Target, a MoaF-like domain-containing protein: MTAPLPGFAGHTYLFQVDNGAAFRNAYSADGTRLRWEGLGESAGQWDDVALHVAEVGPQLYFVSWTESSGLTVSHVMDLAKLTVRAFWTYEGEGGRVGELHTGTLEQVV

Starting minibinder, 69 residues: RPITRESIFAGFLELYEEARRLGLSAEELRRRMAAFAEEVAARATEEERERLGNYTELLLEVVVREYEQ

Computed backbone of the complex, before any changes:
């Protein structure tokens, strides 16, 4: 028995993060990949990543990936409330850094 | 008429769909969206401007990139 596609599959979203960062997130039709692109001050940054996805409640997803740069991102995506909580980890000057961010998402065309 | 994220999105969507129907270039769509954004900025209250932040600019960028796909 195949699981239904996650609700974000095949859609493109505007993500806005509490630190001012913003992204265009385009999810593949089968929900297994994400192409994200920075907007505004993050323009020119992008990656295409494979996702680890778990549905953890109605319209609620735990979505994680690693990037070419070594950045690791985990999202709790709430498609009912249009919110995201994001945990970013990366290598900083004094070792690994973890950052918790909140944000919003809105489906675009 | 209040200016909200929803009203801006609706206006951009109308422009996007019209551009598709007319076969406009992405550059022409961007120009039309920029003109709409300029009109919105001119009539927005201080409270509306503060609430919106840079939403209009970010949404324009996303919609134009989507059109180019």
């Amino acid at each position: 028995m195949t699981a239904p596609l996650p609700g974000f599959a095949g859609h493109t979203y505007l993500f806005q993060v509490d630190n001012g960062a913003a992204f265009r997130n385009a999810y593949s039709a089968d929900g297994t990949r994400l192409r994200w692109e920075g907007l505004g001050e993050s323009a020119g940054q992008w990656d295409d990543v494979a996702l680890h996805v778990a549905e953890v409640g109605p319209q609620l997803y735990f979505v994680s990936w690693t990037e070419s740069s070594g950045l690791t991102v985990s999202h709790v995506m709430d498609l009912a409330k249009l919110t995201v909580r994001a945990f970013w980890t990366y290598e900083g000057e004094g070792g690994r850094v973890g950052e918790l961010h909140t944000g919003t998402l809105e489906q675009v065309v | 008429r209040p200016i909200t994220r929803e009203s801006i999105f609706a206006g951009f969507l109308e422009l996007y769909e019209e551009a598709r129907r007319l076969g406009l270039s992405a550059e022409e769509l961007r120009r039309r969206m920029a003109a709409f954004a300029e009109e919105v900025a001119a009539r927005a209250t201080e409270e509306e401007r503060e609430r919106l932040g840079n939403y209009t600019e970010l949404l324009l960028e996303v919609v134009v990139r989507e059109y180019e796909q």

The site of interest on the target spans strands (Thr12, Leu14, Gln16, Ala22, Arg24, Arg35, Glu37, Gly38, Glu106) and loops (Leu39, Gly40, Gln107, Val108, Val109). All structures and binding outcomes here are computed predictions, not measurements. Each candidate is made by mutating the parent, the best binder so far. The starting design has no reliably predicted position on the target.

So here's the deal with the p.Phe9Trp and p.Tyr55Trp candidate: it is predicted to bind worse than the start. The mutations enlarge aromatic side chains on binder helices 1 and 4, respectively. Neither design docks convincingly, so contacts cannot explain the decline.

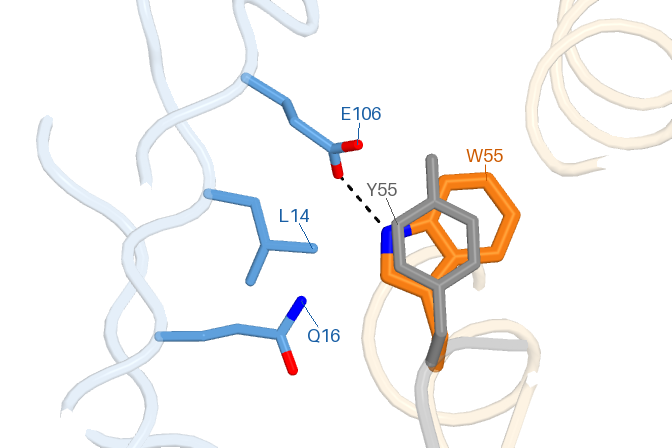
The p.Tyr55Trp mutation, with the old side chain gray, the new one orange, and target Leu14, Gln16 and Glu106 blue. Dashes in these pictures mark polar contacts in a single prediction; the text counts only contacts that most of the models share.

Pairing p.Leu13Phe with p.Tyr55Phe is likely a setback. Helix 1 gains an aromatic ring and helix 4 loses a hydroxyl. The binder becomes more hydrophobic but its placement stays uncertain, and the start remains the parent.

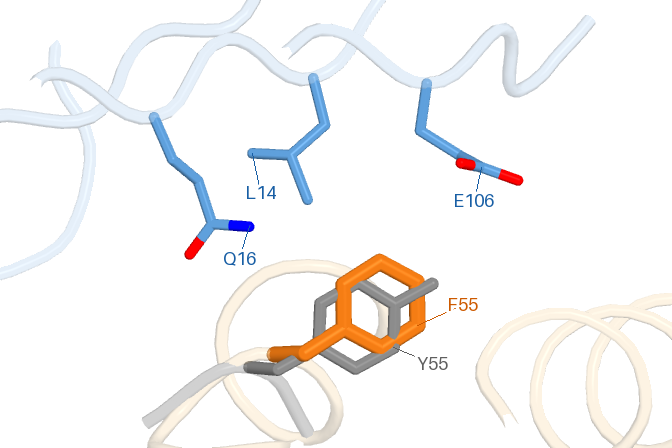
The p.Tyr55Phe mutation with target Leu14, Gln16 and Glu106.

When you put p.Arg5Leu and p.Arg65Leu into the binder, predicted affinity falls. Helices 1 and 4 each trade a positive charge for a nonpolar side chain, again with no dependable interface to interpret.

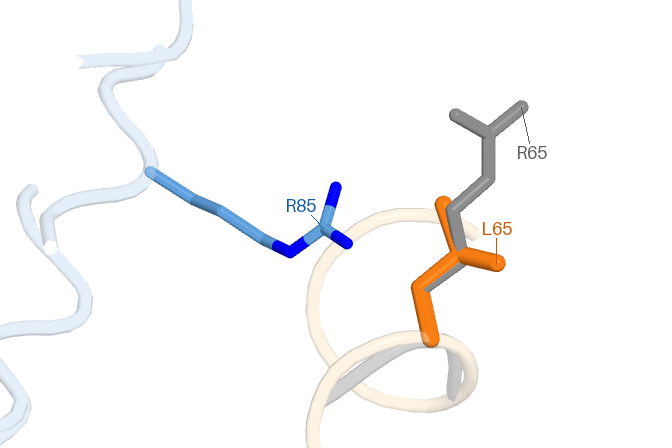
The p.Arg65Leu mutation with target Arg85, the old binder overlaid on the new pose.

The candidate with p.Arg65Tyr and p.Glu66Trp is expected to bind worse. Aromatic rings replace neighbouring charges on helix 4, and the binder still finds no clear place on the target.

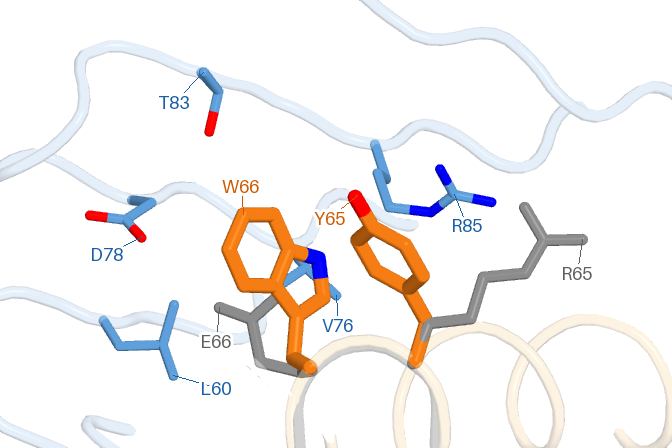
The p.Glu66Trp and p.Arg65Tyr mutations with target Leu60, Val76, Asp78, Thr83 and Arg85, the old binder overlaid on the new pose.

Combining p.Arg65Tyr with p.Glu66Leu is likely a setback too. A smaller hydrophobic residue at binder position 66 leaves the docking unresolved, and the start stays the parent.

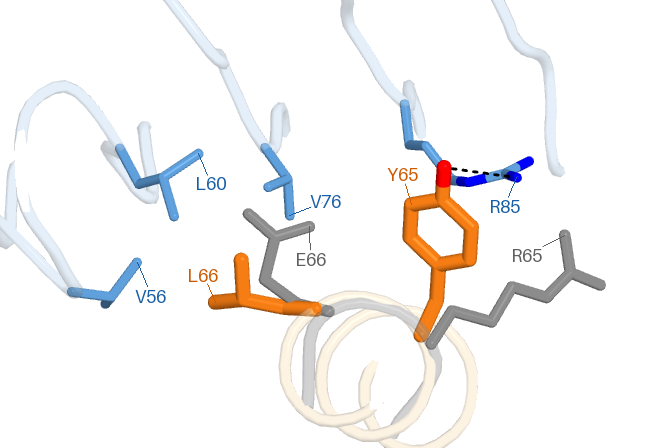
The p.Glu66Leu and p.Arg65Tyr mutations with target Val56, Leu60, Val76 and Arg85, the old binder overlaid on the new pose.

When you put p.Phe9Arg and p.Leu58Tyr into the binder, predicted affinity rises sharply, and a well-defined complex appears. On helix 1, Arg9 lies against target Glu106, forms a salt bridge with it and hydrogen-bonds to the backbone of target Gln107. On helix 4, Tyr58 covers target Leu14, Ala22, Leu39 and Gly40. A charge pair plus a covered nonpolar patch plausibly fixes the orientation, though neither mutation is tested alone. This candidate becomes the parent.

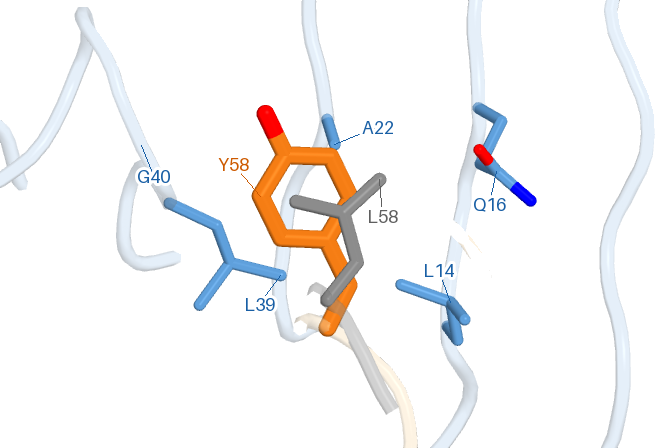
The p.Leu58Tyr mutation with target Leu14, Gln16, Ala22, Leu39 and Gly40.

Here's the deal with p.Leu13Arg plus p.Leu59Ala: the candidate is predicted to bind better. Binder Leu13 only grazes target Val108 and Val109, whereas Arg13 rests against them and hydrogen-bonds to the target backbone at Gln107 and Val108. Arginine's reach and hydrogen-bond donors probably suit this loop's backbone carbonyls. On helix 4, Ala59 meets target Val108, where Leu59 meets target Leu14. Binder Arg9 gives up its backbone bond but gains contact with target Val108, and binder Val63 reaches target Val109. Both mutations carry forward.

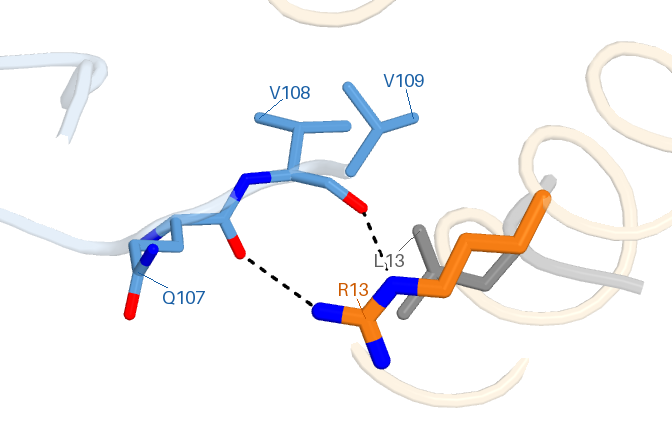
The p.Leu13Arg mutation with target Gln107, Val108 and Val109.

The set p.Ser7Asp, p.Leu60Pro and p.Val62Phe is likely a major setback, and the binder loses its defined placement. In the parent, Ser7 and Leu60 make no lasting target contact, while Val62 nestles against target Leu14, Arg24 and Val108. Proline may disrupt helix 4, or phenylalanine may overfill the valine's space; the effects cannot be separated.

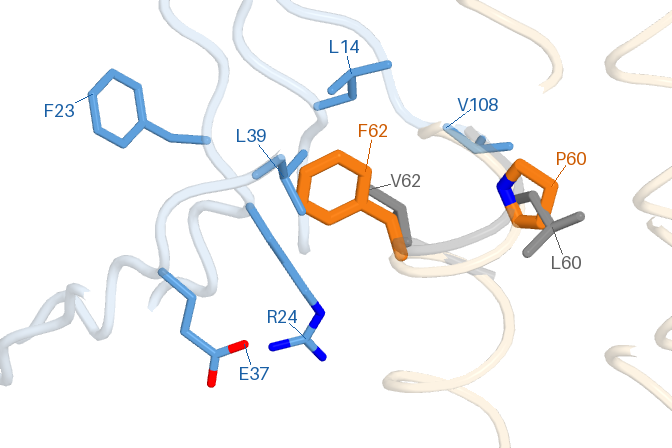
The p.Val62Phe and p.Leu60Pro mutations with target Leu14, Arg24 and Val108, the candidate overlaid on the parent's pose.

When you put p.Tyr58Met and p.Arg65Asn into helix 4, modelled affinity falls. Met58 keeps to the target's nonpolar patch, exchanging contact with target Gln16 for Gly40. Asn65 hydrogen-bonds to target Arg24 and removes a like charge near target Arg35, but forfeits Arg65's salt bridge to target Glu37. Losing that bridge or the aromatic ring may outweigh the gains, which include a hydrogen bond from binder Arg5 to target Gln16.

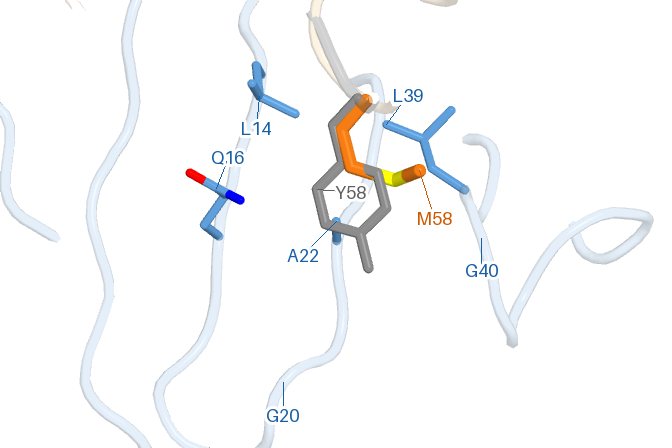
The p.Tyr58Met mutation with target Leu14, Gln16, Ala22, Leu39 and Gly40.

The candidate with p.Arg5Tyr, p.Tyr55Phe and p.Tyr58Arg is predicted to bind far worse, and it no longer docks reliably. The parent's Arg5 only skims the target, but its Tyr55 hydrogen-bonds to target Glu106, which phenylalanine cannot do. Arg58 would also bring a charge onto the patch around target Leu14 and Leu39. Either change could be costly.

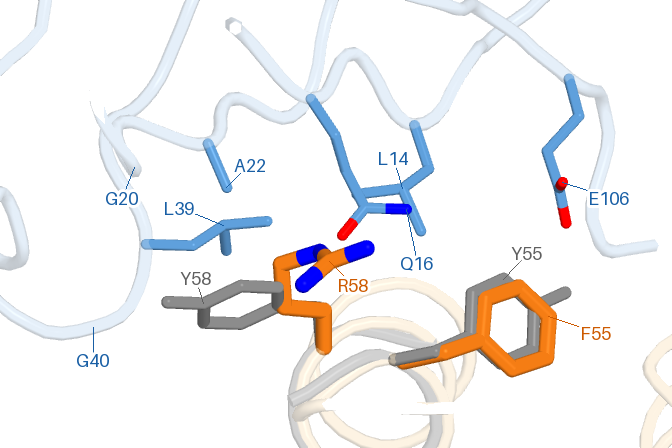
The p.Tyr58Arg and p.Tyr55Phe mutations with target Leu14, Ala22, Leu39 and Glu106, the candidate overlaid on the parent's pose.

Together, p.Arg13Met, p.Tyr55Phe and p.Val63Met are likely a large setback. Met13 touches target Val109 but cannot make arginine's bonds to the loop backbone. Phe55 still lies on target Leu14 and Glu106 without the hydrogen bond, and binder Arg9 loses its salt bridge to that glutamate. Met63 keeps the valine's partners, target Val108 and Val109. Much of the packing survives, which points to the missing polar contacts.

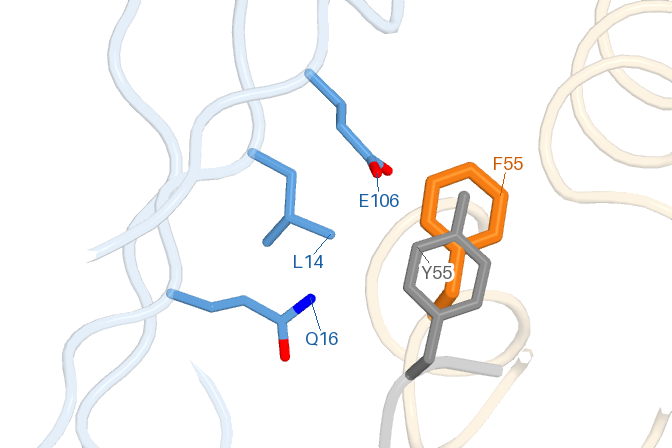
The p.Tyr55Phe mutation with target Leu14, Gln16 and Glu106.

When you put p.Arg13Leu and p.Glu66Arg into the binder, predicted affinity drops steeply. Leu13 lets go of the target loop. Arg66 still touches target Val109, but lacks Glu66's hydrogen bond to target Thr12 and salt bridge to target Arg24. A positive charge near that arginine may add to the damage.

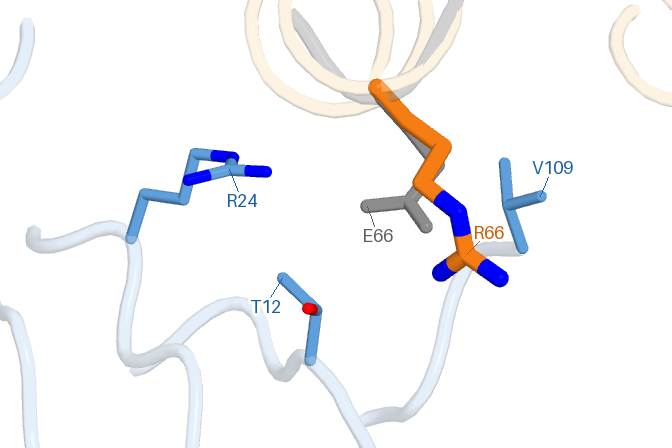
The p.Glu66Arg mutation with target Thr12, Arg24 and Val109.

So here's the deal with p.Ala59Tyr plus p.Leu60Ile: binding is expected to be far worse. Binder position 60 stays out of the interface. Tyr59 reaches target Leu14 as well as Val108, but binder Arg9 stops packing against target Glu106 and Val108, and binder Arg13 loses its bond to the latter's backbone. The bulky ring on helix 4 may push helix 1 off its partners.

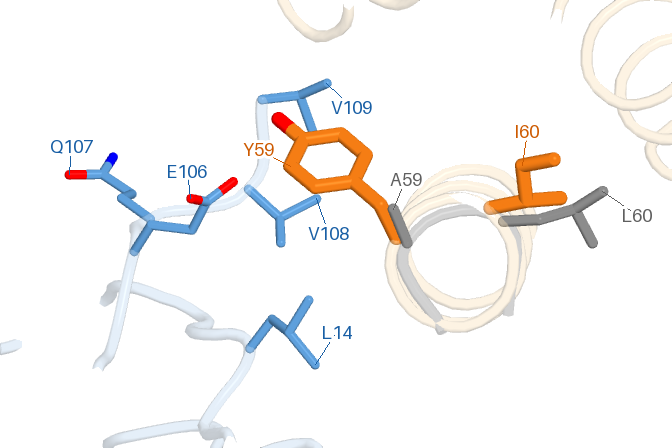
The p.Ala59Tyr and p.Leu60Ile mutations with target Leu14 and Glu106 through Val109.

The combination p.Tyr58Leu, p.Glu66Ser and p.Gln69Asp is likely an improvement. Leu58, the starting residue, covers target Leu14, Gln16, Ala22 and Leu39 just as tyrosine does, so the ring seems dispensable. Ser66 holds target Arg24 by a hydrogen bond instead of a salt bridge and leaves target Thr12 and Val109. At the binder's tail, where Gln69 hardly reaches the target, Asp69 forms salt bridges with target Arg24 and Arg35. The negative charge may be better placed there. This candidate is the new parent.

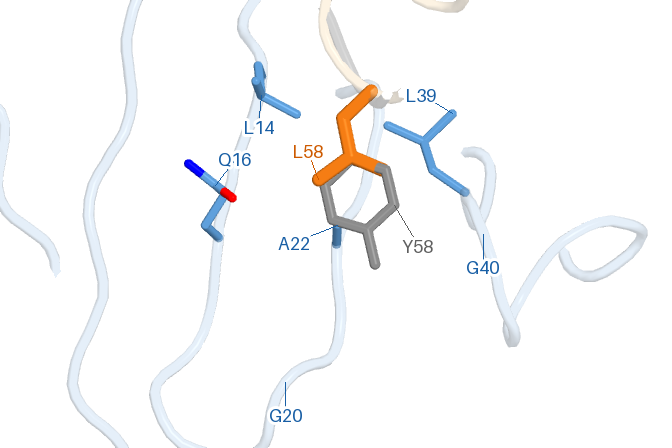
The p.Tyr58Leu mutation with target Leu14, Gln16, Ala22 and Leu39.

When you put p.Arg5Met, p.Arg13Glu and p.Ser66Gln into the binder, computed affinity falls a long way. Met5 drops the salt bridge that this parent's Arg5 makes with target Glu106, and Glu13 cannot donate a hydrogen bond to the backbone of target Val108. Gln66 bonds to target Thr12 and Arg24 and touches target Val109, apparently too little to offset the losses on helix 1.

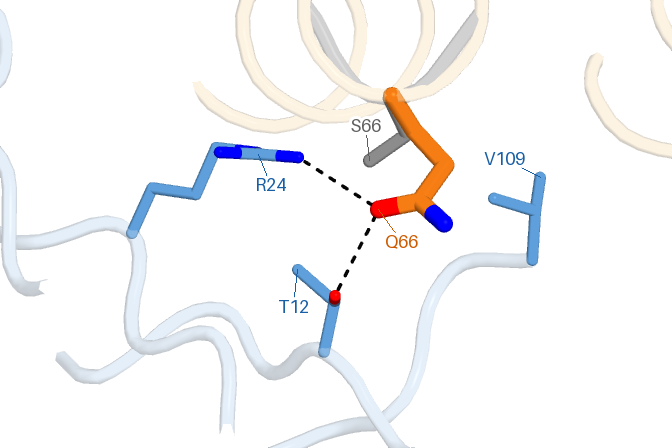
The p.Ser66Gln mutation with target Thr12, Arg24 and Val109.

The candidate with p.Arg5Met, p.Arg9Ile and p.Arg13Asn is predicted to bind much worse. Helix 1 loses its salt bridges to target Glu106, and Asn13 seems too short to reach the loop backbone. Ile9 retains contact with target Val108, while binder Ala59 loses it. Nonpolar contact appears a poor substitute for these arginines.

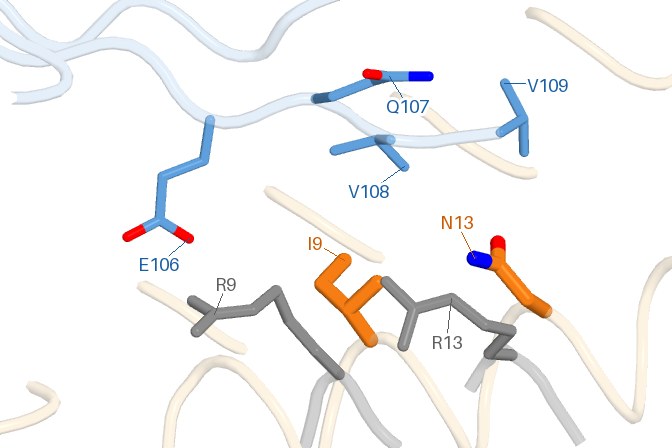
The p.Arg9Ile and p.Arg13Asn mutations with target Glu106 through Val109.

Introducing p.Val63Met, p.Ser66Glu and p.Asp69Gln is likely a severe setback. Glu66 recovers its contacts with target Thr12, Arg24 and Val109, but Gln69 gives up the salt bridges to target Arg24 and Arg35. Met63 stays on target Val108 and Val109 while binder Ala59 comes off the target, as in the other Met63 candidate. Crowding by methionine and loss of the tail's acidic side chain may both contribute.

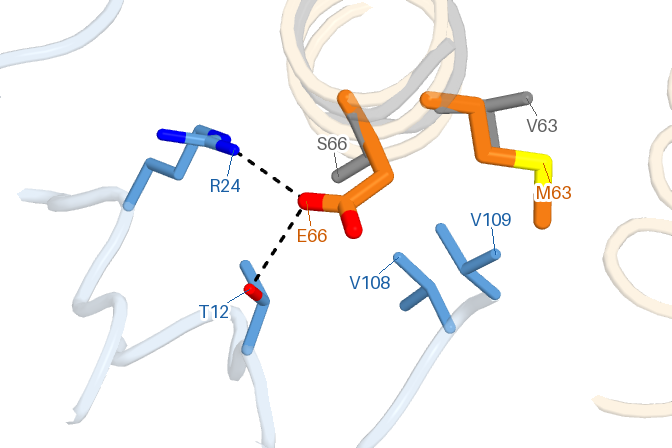
The p.Ser66Glu and p.Val63Met mutations with target Thr12, Arg24, Val108 and Val109.

When you put p.Ala59Leu and p.Arg65Tyr into the binder, predicted affinity falls sharply. Tyr65 lies against target Arg24 and Leu39 but lacks Arg65's salt bridge to target Glu37 and hydrogen bond to the backbone of target Gly38. Leu59 keeps touching target Val108, yet binder Arg9 and Val63 lose that contact, again suggesting that bulk here displaces neighbours.

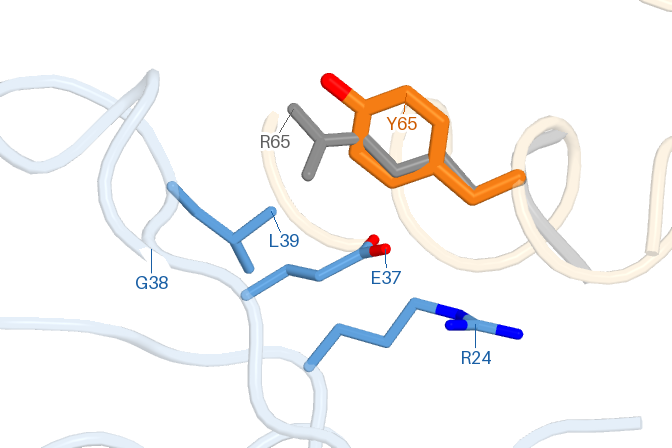
The p.Arg65Tyr mutation with target Arg24, Glu37, Gly38 and Leu39.

The best design overall is the candidate made by p.Tyr58Leu, p.Glu66Ser and p.Gln69Asp: RPITRESIRAGFRELYEEARRLGLSAEELRRRMAAFAEEVAARATEEERERLGNYTELALEVVVRSYED

It differs from the start by p.Phe9Arg, p.Leu13Arg, p.Leu59Ala, p.Glu66Ser and p.Gln69Asp, and is predicted to bind far better, through a confidently modelled interface.

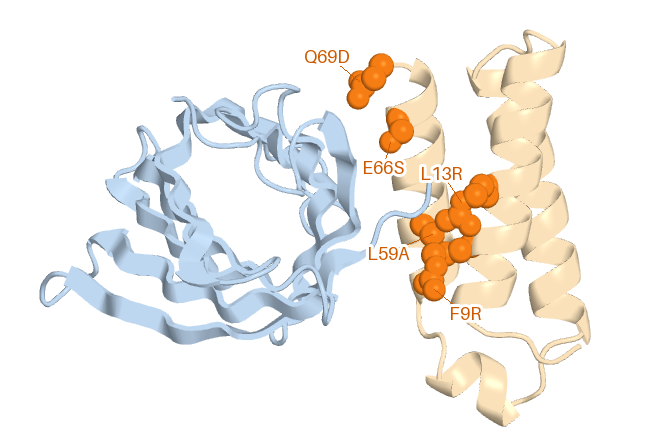
The whole final complex, with the target pale blue, the binder pale orange and side chains that differ from the start as orange spheres.

For this target, the predictions favor a compact nonpolar centre flanked by complementary charges, although every preference is inferred from mutations made in groups. On binder helix 1, they favor Arg5 and Arg9 to pair with target Glu106, and Arg13 to bond to the backbone of target Val108. Binder Tyr16, never varied, rests on target Val109.

On helix 4, they favor Tyr55 with its hydroxyl toward target Glu106, and leucine or tyrosine at 58 over target Leu14, Ala22 and Leu39. The binder's small Ala59, Val62 and Val63 fit around target Val108. Farther along, binder Arg65 pairs with target Glu37, binder Ser66 bonds to target Arg24, and binder Asp69 engages target Arg24 and Arg35.

The predictions disfavor candidates that strip the binder's interface arginines or its Tyr55 hydroxyl, enlarge positions 59, 62 or 63, put positive charge at 58 or 66, or place proline in helix 4.